The starting design is a 91-residue minibinder that lays a helix and the edge of a β-sheet against chromosomal protein MC1. All structures here are computer models, and every effect on binding is predicted from them rather than measured.

Target sequence: MATASGKKNFVLLKGNNDTPHVFSSRQPRGAALKAANKGHTNIRLRERGTNRVHVFTGKRERVSLPNNAPSWLAGKNNDGKVWKAVVSKKGVERL

Starting design: EEEEELDEMALDLLEDALDEFDDDEETKEFELYEIENSEDKTILFLLIYTKDGGMKQFLFVADYEKNKYEVVITTYENGELKYTEEYEYYQ

Structure prediction before any mutation:
Amino acid sequence: MATASGKKNFVLLKGNNDTPHVFSSRQPRGAALKAANKGHTNIRLRERGTNRVHVFTGKRERVSLPNNAPSWLAGKNNDGKVWKAVVSKKGVERL
Amino acid sequence: EEEEELDEMALDLLEDALDEFDDDEETKEFELYEIENSEDKTILFLLIYTKDGGMKQFLFVADYEKNKYEVVITTYENGELKYTEEYEYYQ
């Protein structure tokens, strides 16, 4: 299924089985970022209608602002902590 | 109380900027910091690490009251800041 912006639907897998979680994005990395932001850590994404599985790891945690952030951002944060999502690309597999 | 998950629209804006300025082939890891996520404004700070040790920083500011979106891109090579680019969009 294509969207107006060329987005694709990526189904989150558990093992090799579809889950109900579907992430819309133009590229697997965008879908992985959405999945990580939802707290998923073992991110296996299959583009609907294909057998290719894009594999990432994800993490979401509450941390202090990074030291290399622009200094003016320090005033935007009310409690000194922000949500951080980390995504690492692992590879591509076929089902 | 804690902040909720990031809005889907804000993630879409981030992906649009990434698609314009970065080639996924060299990317190894992303770190996304949600600085602010309110009804009025979303501020995201994204770090992209490449396999050769390069790094890019993306600062996204969406102002929903002004329908204005800003992207500031800072490129580092070998740990040194090389240049900064700034883009502004309106809906």
């Amino acid at each position: 299924m294509a969207t107006a912006s060329g987005k694709k639907n990526f189904v989150l897998l558990k093992g090799n089985n579809d889950t109900p979680h579907v992430f819309s994005s133009r590229q697997p990395r965008g879908a992985a970022l959405k999945a990580a932001n939802k707290g998923h850590t073992n991110i296996r994404l299959r583009e609907r209608g294909t057998n290719r599985v894009h594999v990432f790891t994800g993490k979401r945690e509450r941390v202090s602002l990074p030291n290399n952030a622009p200094s003016w951002l320090a005033g935007k944060n009310n409690d000194g902590k922000v949500w951080k999502a980390v995504v690492s690309k692992k590879g591509v597999e076929r089902l | 109380e804690e902040e909720e998950e990031l809005d889907e629209m804000a993630l879409d804006l981030l992906e649009d900027a990434l698609d314009e300025f970065d080639d996924d082939e060299e990317t190894k890891e992303f770190e996304l910091y949600e600085i602010e996520n309110s009804e009025d404004k979303t501020i995201l700070f994204l770090l992209i690490y490449t396999k050769d040790g390069g790094m890019k920083q993306f600062l996204f500011v969406a102002d929903y009251e002004k329908n204005k979106y800003e992207v500031v891109i800072t490129t580092y090579e070998n740990g040194e800041l090389k240049y900064t680019e700034e883009y502004e969009y309106y809906q």

The binder's first strand pairs backbone to backbone with the target strand spanning W83 to K89. Its first helix brings D12, D16 and D19 to target K7 and R26, and sets L11 against target K34. Binder Y33, I35, F45 and L59 cover a largely nonpolar surface that includes target V63, L65, P66, P70, W72, L73 and V82.

Q: What does Y76L, on the binder's fourth strand, do to the starting design?

A: It is predicted to be neutral. Neither tyrosine nor leucine makes lasting contact with the target here, so the starting design remains the best so far.

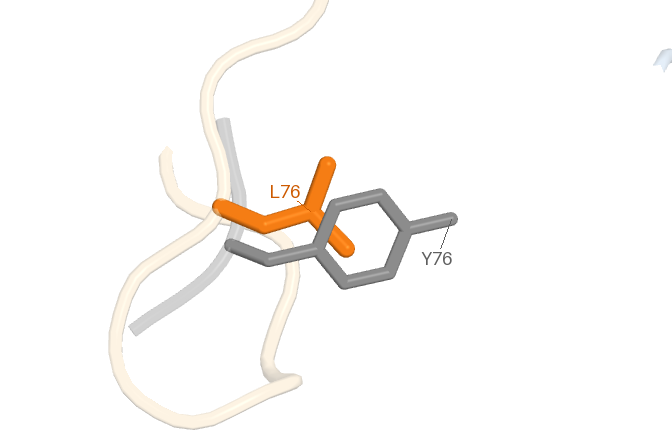
Y76L, with the old side chain gray and the new one orange; target residues, blue in these close-ups, are too distant to appear. In every panel, a dashed line is a polar contact in that particular model; only those that persist from model to model count as bonds in the text.

Q: How does L11K/Y33P, changing the first helix and first strand, fare?

A: It is predicted to bind far worse and is dropped. Binder L11 lay against target K34, and Y33 against target V63, P66, V82 and K84, but the variant cannot be placed reliably on the target. Lysine may repel target K34, while proline removes a broad ring and distorts strands. Either mutation could be responsible.

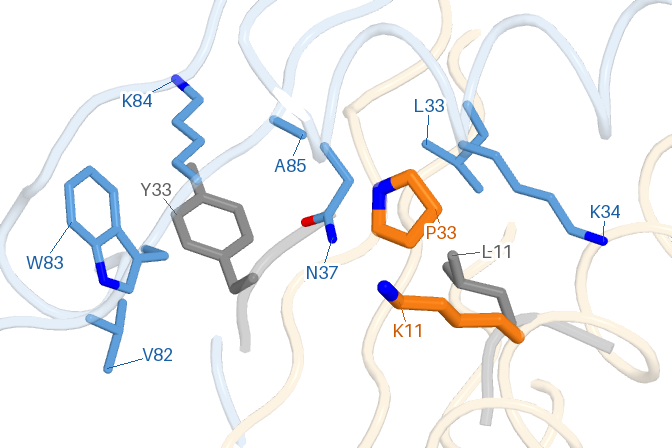
L11K/Y33P laid onto the earlier design's pose, with target L33, K34, V82 and K84.

Q: What happens with D24W, in the loop before the first strand?

A: Predicted affinity is about the same. The aspartate's salt bridge to target K89 gives way to tryptophan resting against target R29. The exchange offers no clear advantage and is not kept.

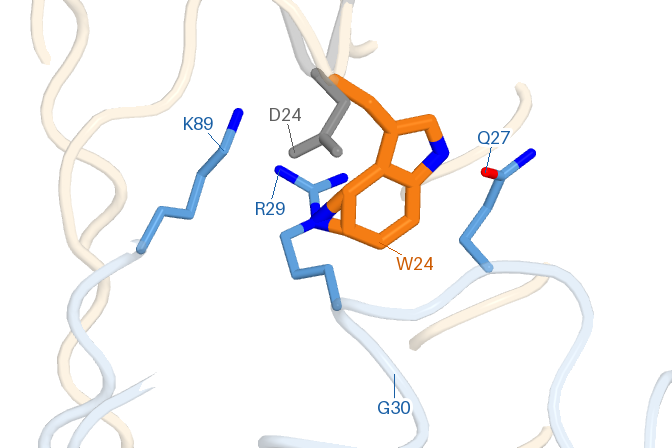
D24W with target Q27, R29 and K89.

Q: What is the effect of E34L, on the first strand?

A: Little change is expected, and E34 stays. Leucine gives up the salt bridge to target R60, but keeps the backbone hydrogen bond to target W83 and leans on that residue. Binder Y33 also gains a hydrogen bond to target K84. The new contacts may offset the loss, or the bridge may contribute little.

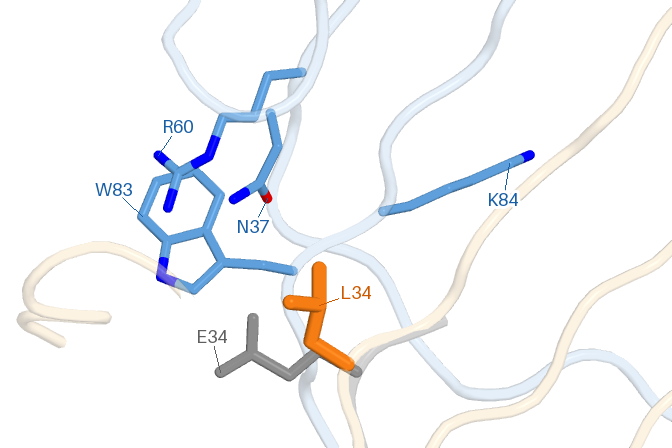
E34L with target R60, W83 and K84.

Q: How does I35K, one position along, compare with the best design so far?

A: It is expected to hurt and is set aside. Isoleucine nestles among target L65, L73, K76 and V82. Lysine still reaches L65 and L73 and adds target A74, but loses K76 and V82; binder E29 also loses its hydrogen bond to target S88. A charged tip probably suits this greasy patch poorly.

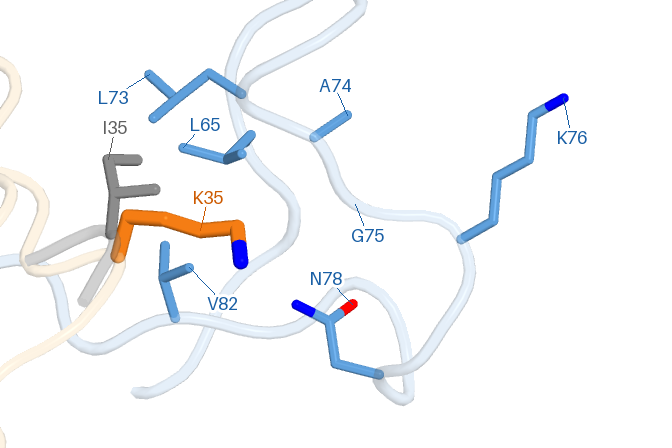
I35K with target L65, L73, A74, K76 and V82.

Q: What does reversing the loop's charge with D24K do?

A: The reversal is predicted to be neutral and is not adopted. The salt bridge to target K89 disappears, as does binder E29's hydrogen bond to target S88, and lysine finds no regular partner. Together with D24W, this suggests that the bridge is dispensable.

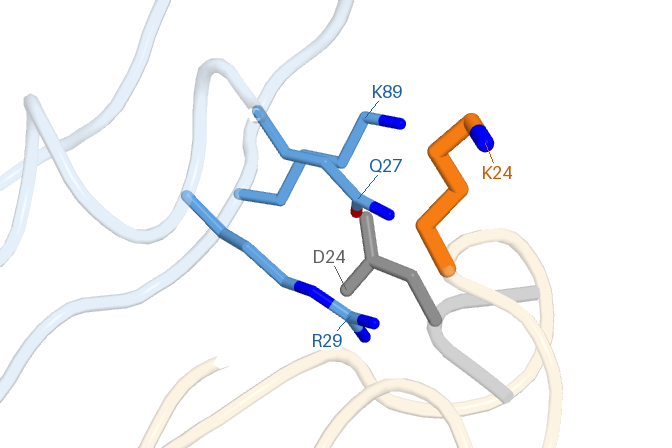
D24K with target Q27, R29 and K89.

Q: How does K28L, near the start of the first strand, perform?

A: By the score it is level with the starting design, which stays. The backbone hydrogen bond to target K89 fades, leaving leucine only grazing target V87, S88 and K89, and binder L59 slips off target L73. This end of the strand pairing seems to tolerate loosening.

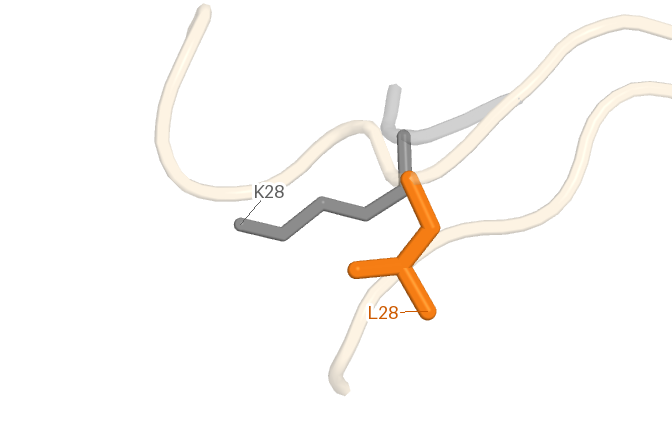
K28L, with no target residue near enough to be drawn.

Q: What comes of E5Q, near the binder's N-terminus?

A: Predicted affinity hardly moves, so E5 is retained. Glutamate only brushes target K38, and glutamine has no persistent contact. A charge so loosely engaged probably adds little.

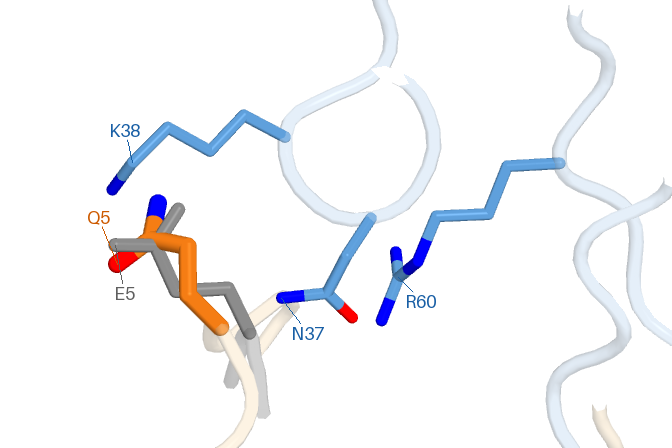
E5Q with target N37, K38 and R60.

Q: What does E15P do in the first helix?

A: The variant is predicted to bind worse and is discarded. Glutamate hydrogen-bonds to target S25 and the backbone of target R26, whereas proline merely sits against target S25 and K34. New contacts form with target N37, but binder F30 loses its backbone bond to target V87. The lost hydrogen bonds, helix strain from proline, or both could explain the decline.

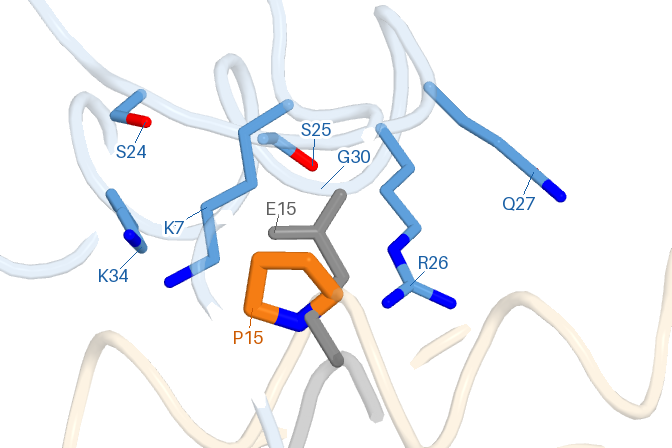
E15P with target S25, R26 and K34.

Q: How does L11V, in the same helix, fare?

A: It is expected neither to help nor to hurt, and L11 stays. Valine still lies against target K34, while binder D12 gains a hydrogen bond to target R26 and E15 meets target G30. A smaller nonpolar side chain appears sufficient here.

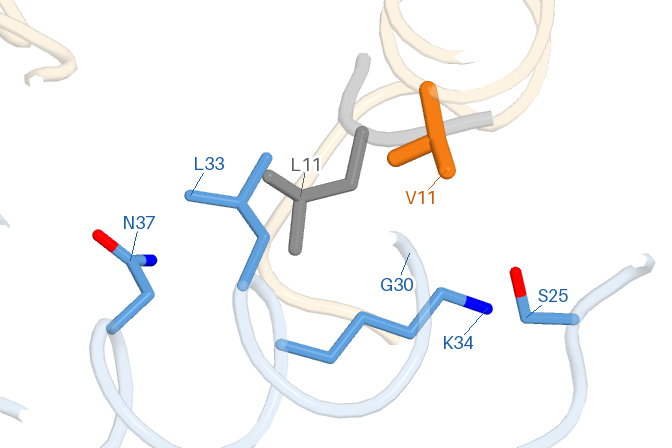
L11V with target G30, L33 and K34.

Q: What is the effect of F30Y, on the first strand?

A: It is predicted to be beneficial and becomes the best design so far. Tyrosine keeps phenylalanine's contacts with target R29 and V87, including the backbone bond to V87. Elsewhere, binder D24 gains a hydrogen bond to target K89, and E15 fits less closely against target S25. The added hydroxyl may suit the neighboring arginine, but it forms no hydrogen bond in this model, so the contacts do not clearly explain the gain.

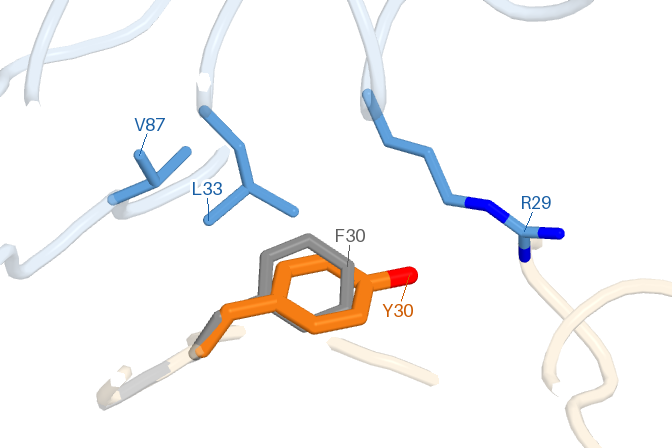
F30Y with target R29, L33 and V87.

Q: What does E31S/E34L do when added to the F30Y design?

A: The pair is predicted to be neutral and is not carried forward. Serine loses glutamate's salt bridge to target K84 and its close fit against target K84 and V86. Leucine loses the bridge to target R60 but preserves the backbone bond to target W83. Meanwhile target R29 gains bonds to binder L18, D24 and Y30, which may compensate.

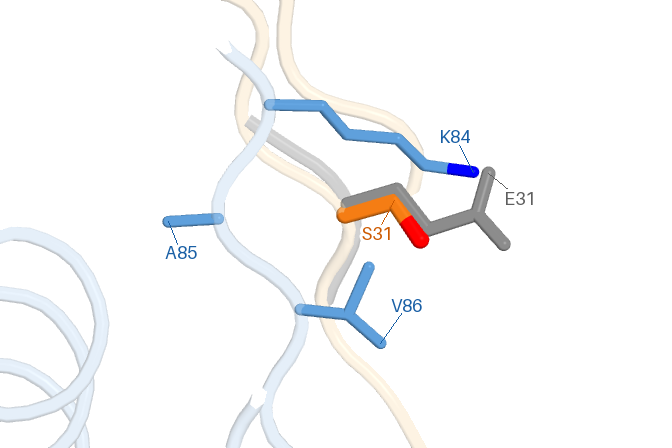
E31S, from the E31S/E34L pair, with target K84, A85 and V86.

Q: How does E36D, further along that strand, compare?

A: Predicted affinity is essentially unchanged, so the F30Y design stands. Glutamate only skims target K76, and the shorter aspartate has no stable contact. Binder E5 picks up a salt bridge to target K38, with no evident benefit.

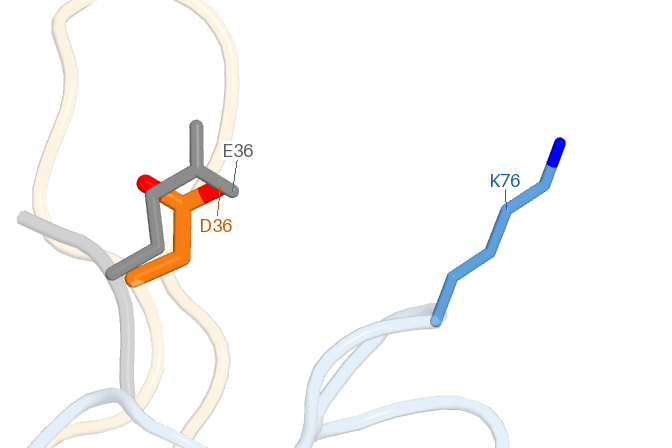
E36D with target K76.

Q: What happens with L11E/Y33D, which places acids in the first helix and first strand?

A: It is far inferior by the score and is rejected. No trustworthy binding arrangement emerges to replace binder L11's contact with target K34 or Y33's with target V63, P66, V82 and K84. Both this pair and L11K/Y33P remove the aromatic ring, making its loss a plausible cause. However, both also put a charge at binder position 11, and no round separates these effects.

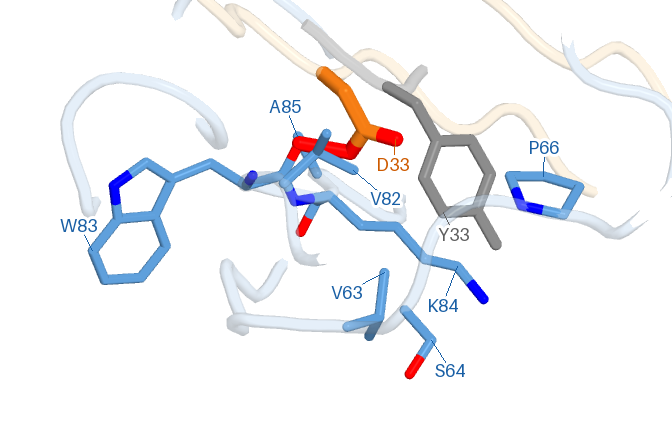
Y33D, from the L11E/Y33D pair, with target V63, P66, V82 and K84.

Q: What does I35D do to the best design so far?

A: Predicted affinity is far lower, and I35 stays. Here isoleucine rests on target L65 and L73, while aspartate scarcely reaches L73. Binder E15 also loses a hydrogen bond to the backbone of target Q27. Both charges tried at position 35 are unfavorable, suggesting that the site needs nonpolar bulk. Lysine's long carbon stem could supply some, whereas aspartate offers almost none.

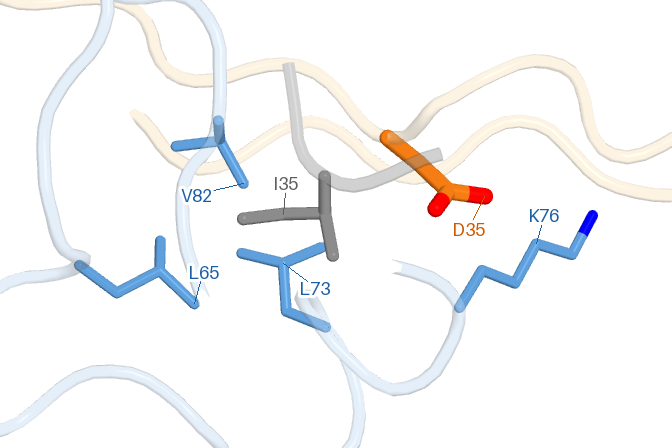
I35D with target L65, L73, K76 and V82.

Q: How does E15A/T27K, changing the first helix and the following loop, perform?

A: The combination is expected to hurt and is left behind. Alanine gives up glutamate's hydrogen bonds to target S25 and the backbone of target R26 and Q27. Binder position 27 only grazes target K89 before and after, though binder D24 loses its hydrogen bond to K89. Given E15P, losing the glutamate is a likely cause, but a new lysine near target K89 could also contribute.

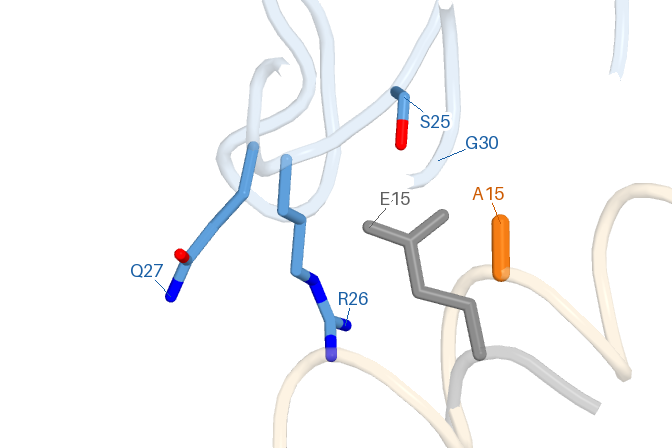
E15A, from the E15A/T27K pair, with target S25, R26 and Q27.

Q: What is the effect of L59I/T74R, on the third and fourth strands?

A: This variant is predicted to bind better and replaces the best design so far. Leucine touched target W72 and L73, while isoleucine covers target P70 and W72. Threonine had no lasting contact, but the longer arginine also reaches P70, and binder Y33 now meets target L65. Fuller coverage of this nonpolar surface may explain the gain, although neither mutation can be credited alone.

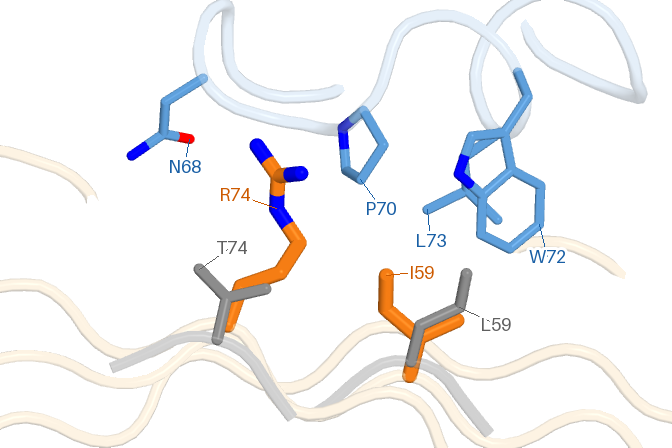
L59I/T74R with target N68, P70, W72 and L73.

The best design overall carries F30Y/L59I/T74R. It is predicted to bind far better than the starting design, with a confidently modelled interface.

Final design: EEEEELDEMALDLLEDALDEFDDDEETKEYELYEIENSEDKTILFLLIYTKDGGMKQFIFVADYEKNKYEVVIRTYENGELKYTEEYEYYQ

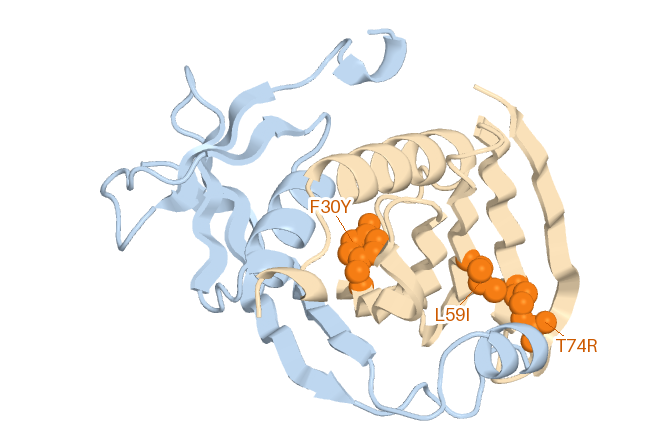
The final complex, with the target pale blue, the binder pale orange and the side chains that differ from the start as orange spheres.

The predictions favor a binder that pairs its edge strand with target W83, A85 and V87 and covers the nonpolar surface alongside. Binder position 35 needs a hydrophobic side chain against target L65 and L73. An aromatic ring at 33 appears valuable, although it was changed only together with position 11, where leucine or valine serves. Tyrosine is preferred to phenylalanine at 30, and in the final model it hydrogen-bonds to target R29. Isoleucine at 59 and arginine at 74 are favored as a pair, joining binder F45 around target P70.

On the helix, binder D12, D16 and D19 complement target K7, K34, R26 and R29, though none was varied. Glutamate at 15 is preferred to the replacements tried, even though it is not a notable contact in the final model. Binder positions 5, 24, 28, 31, 34, 36 and 76 tolerate the substitutions tested, so a modelled salt bridge is not necessarily an important one. The predictions argue against a charge at 35, proline at 15, and replacing L11 and Y33 together with charged or strand-breaking residues.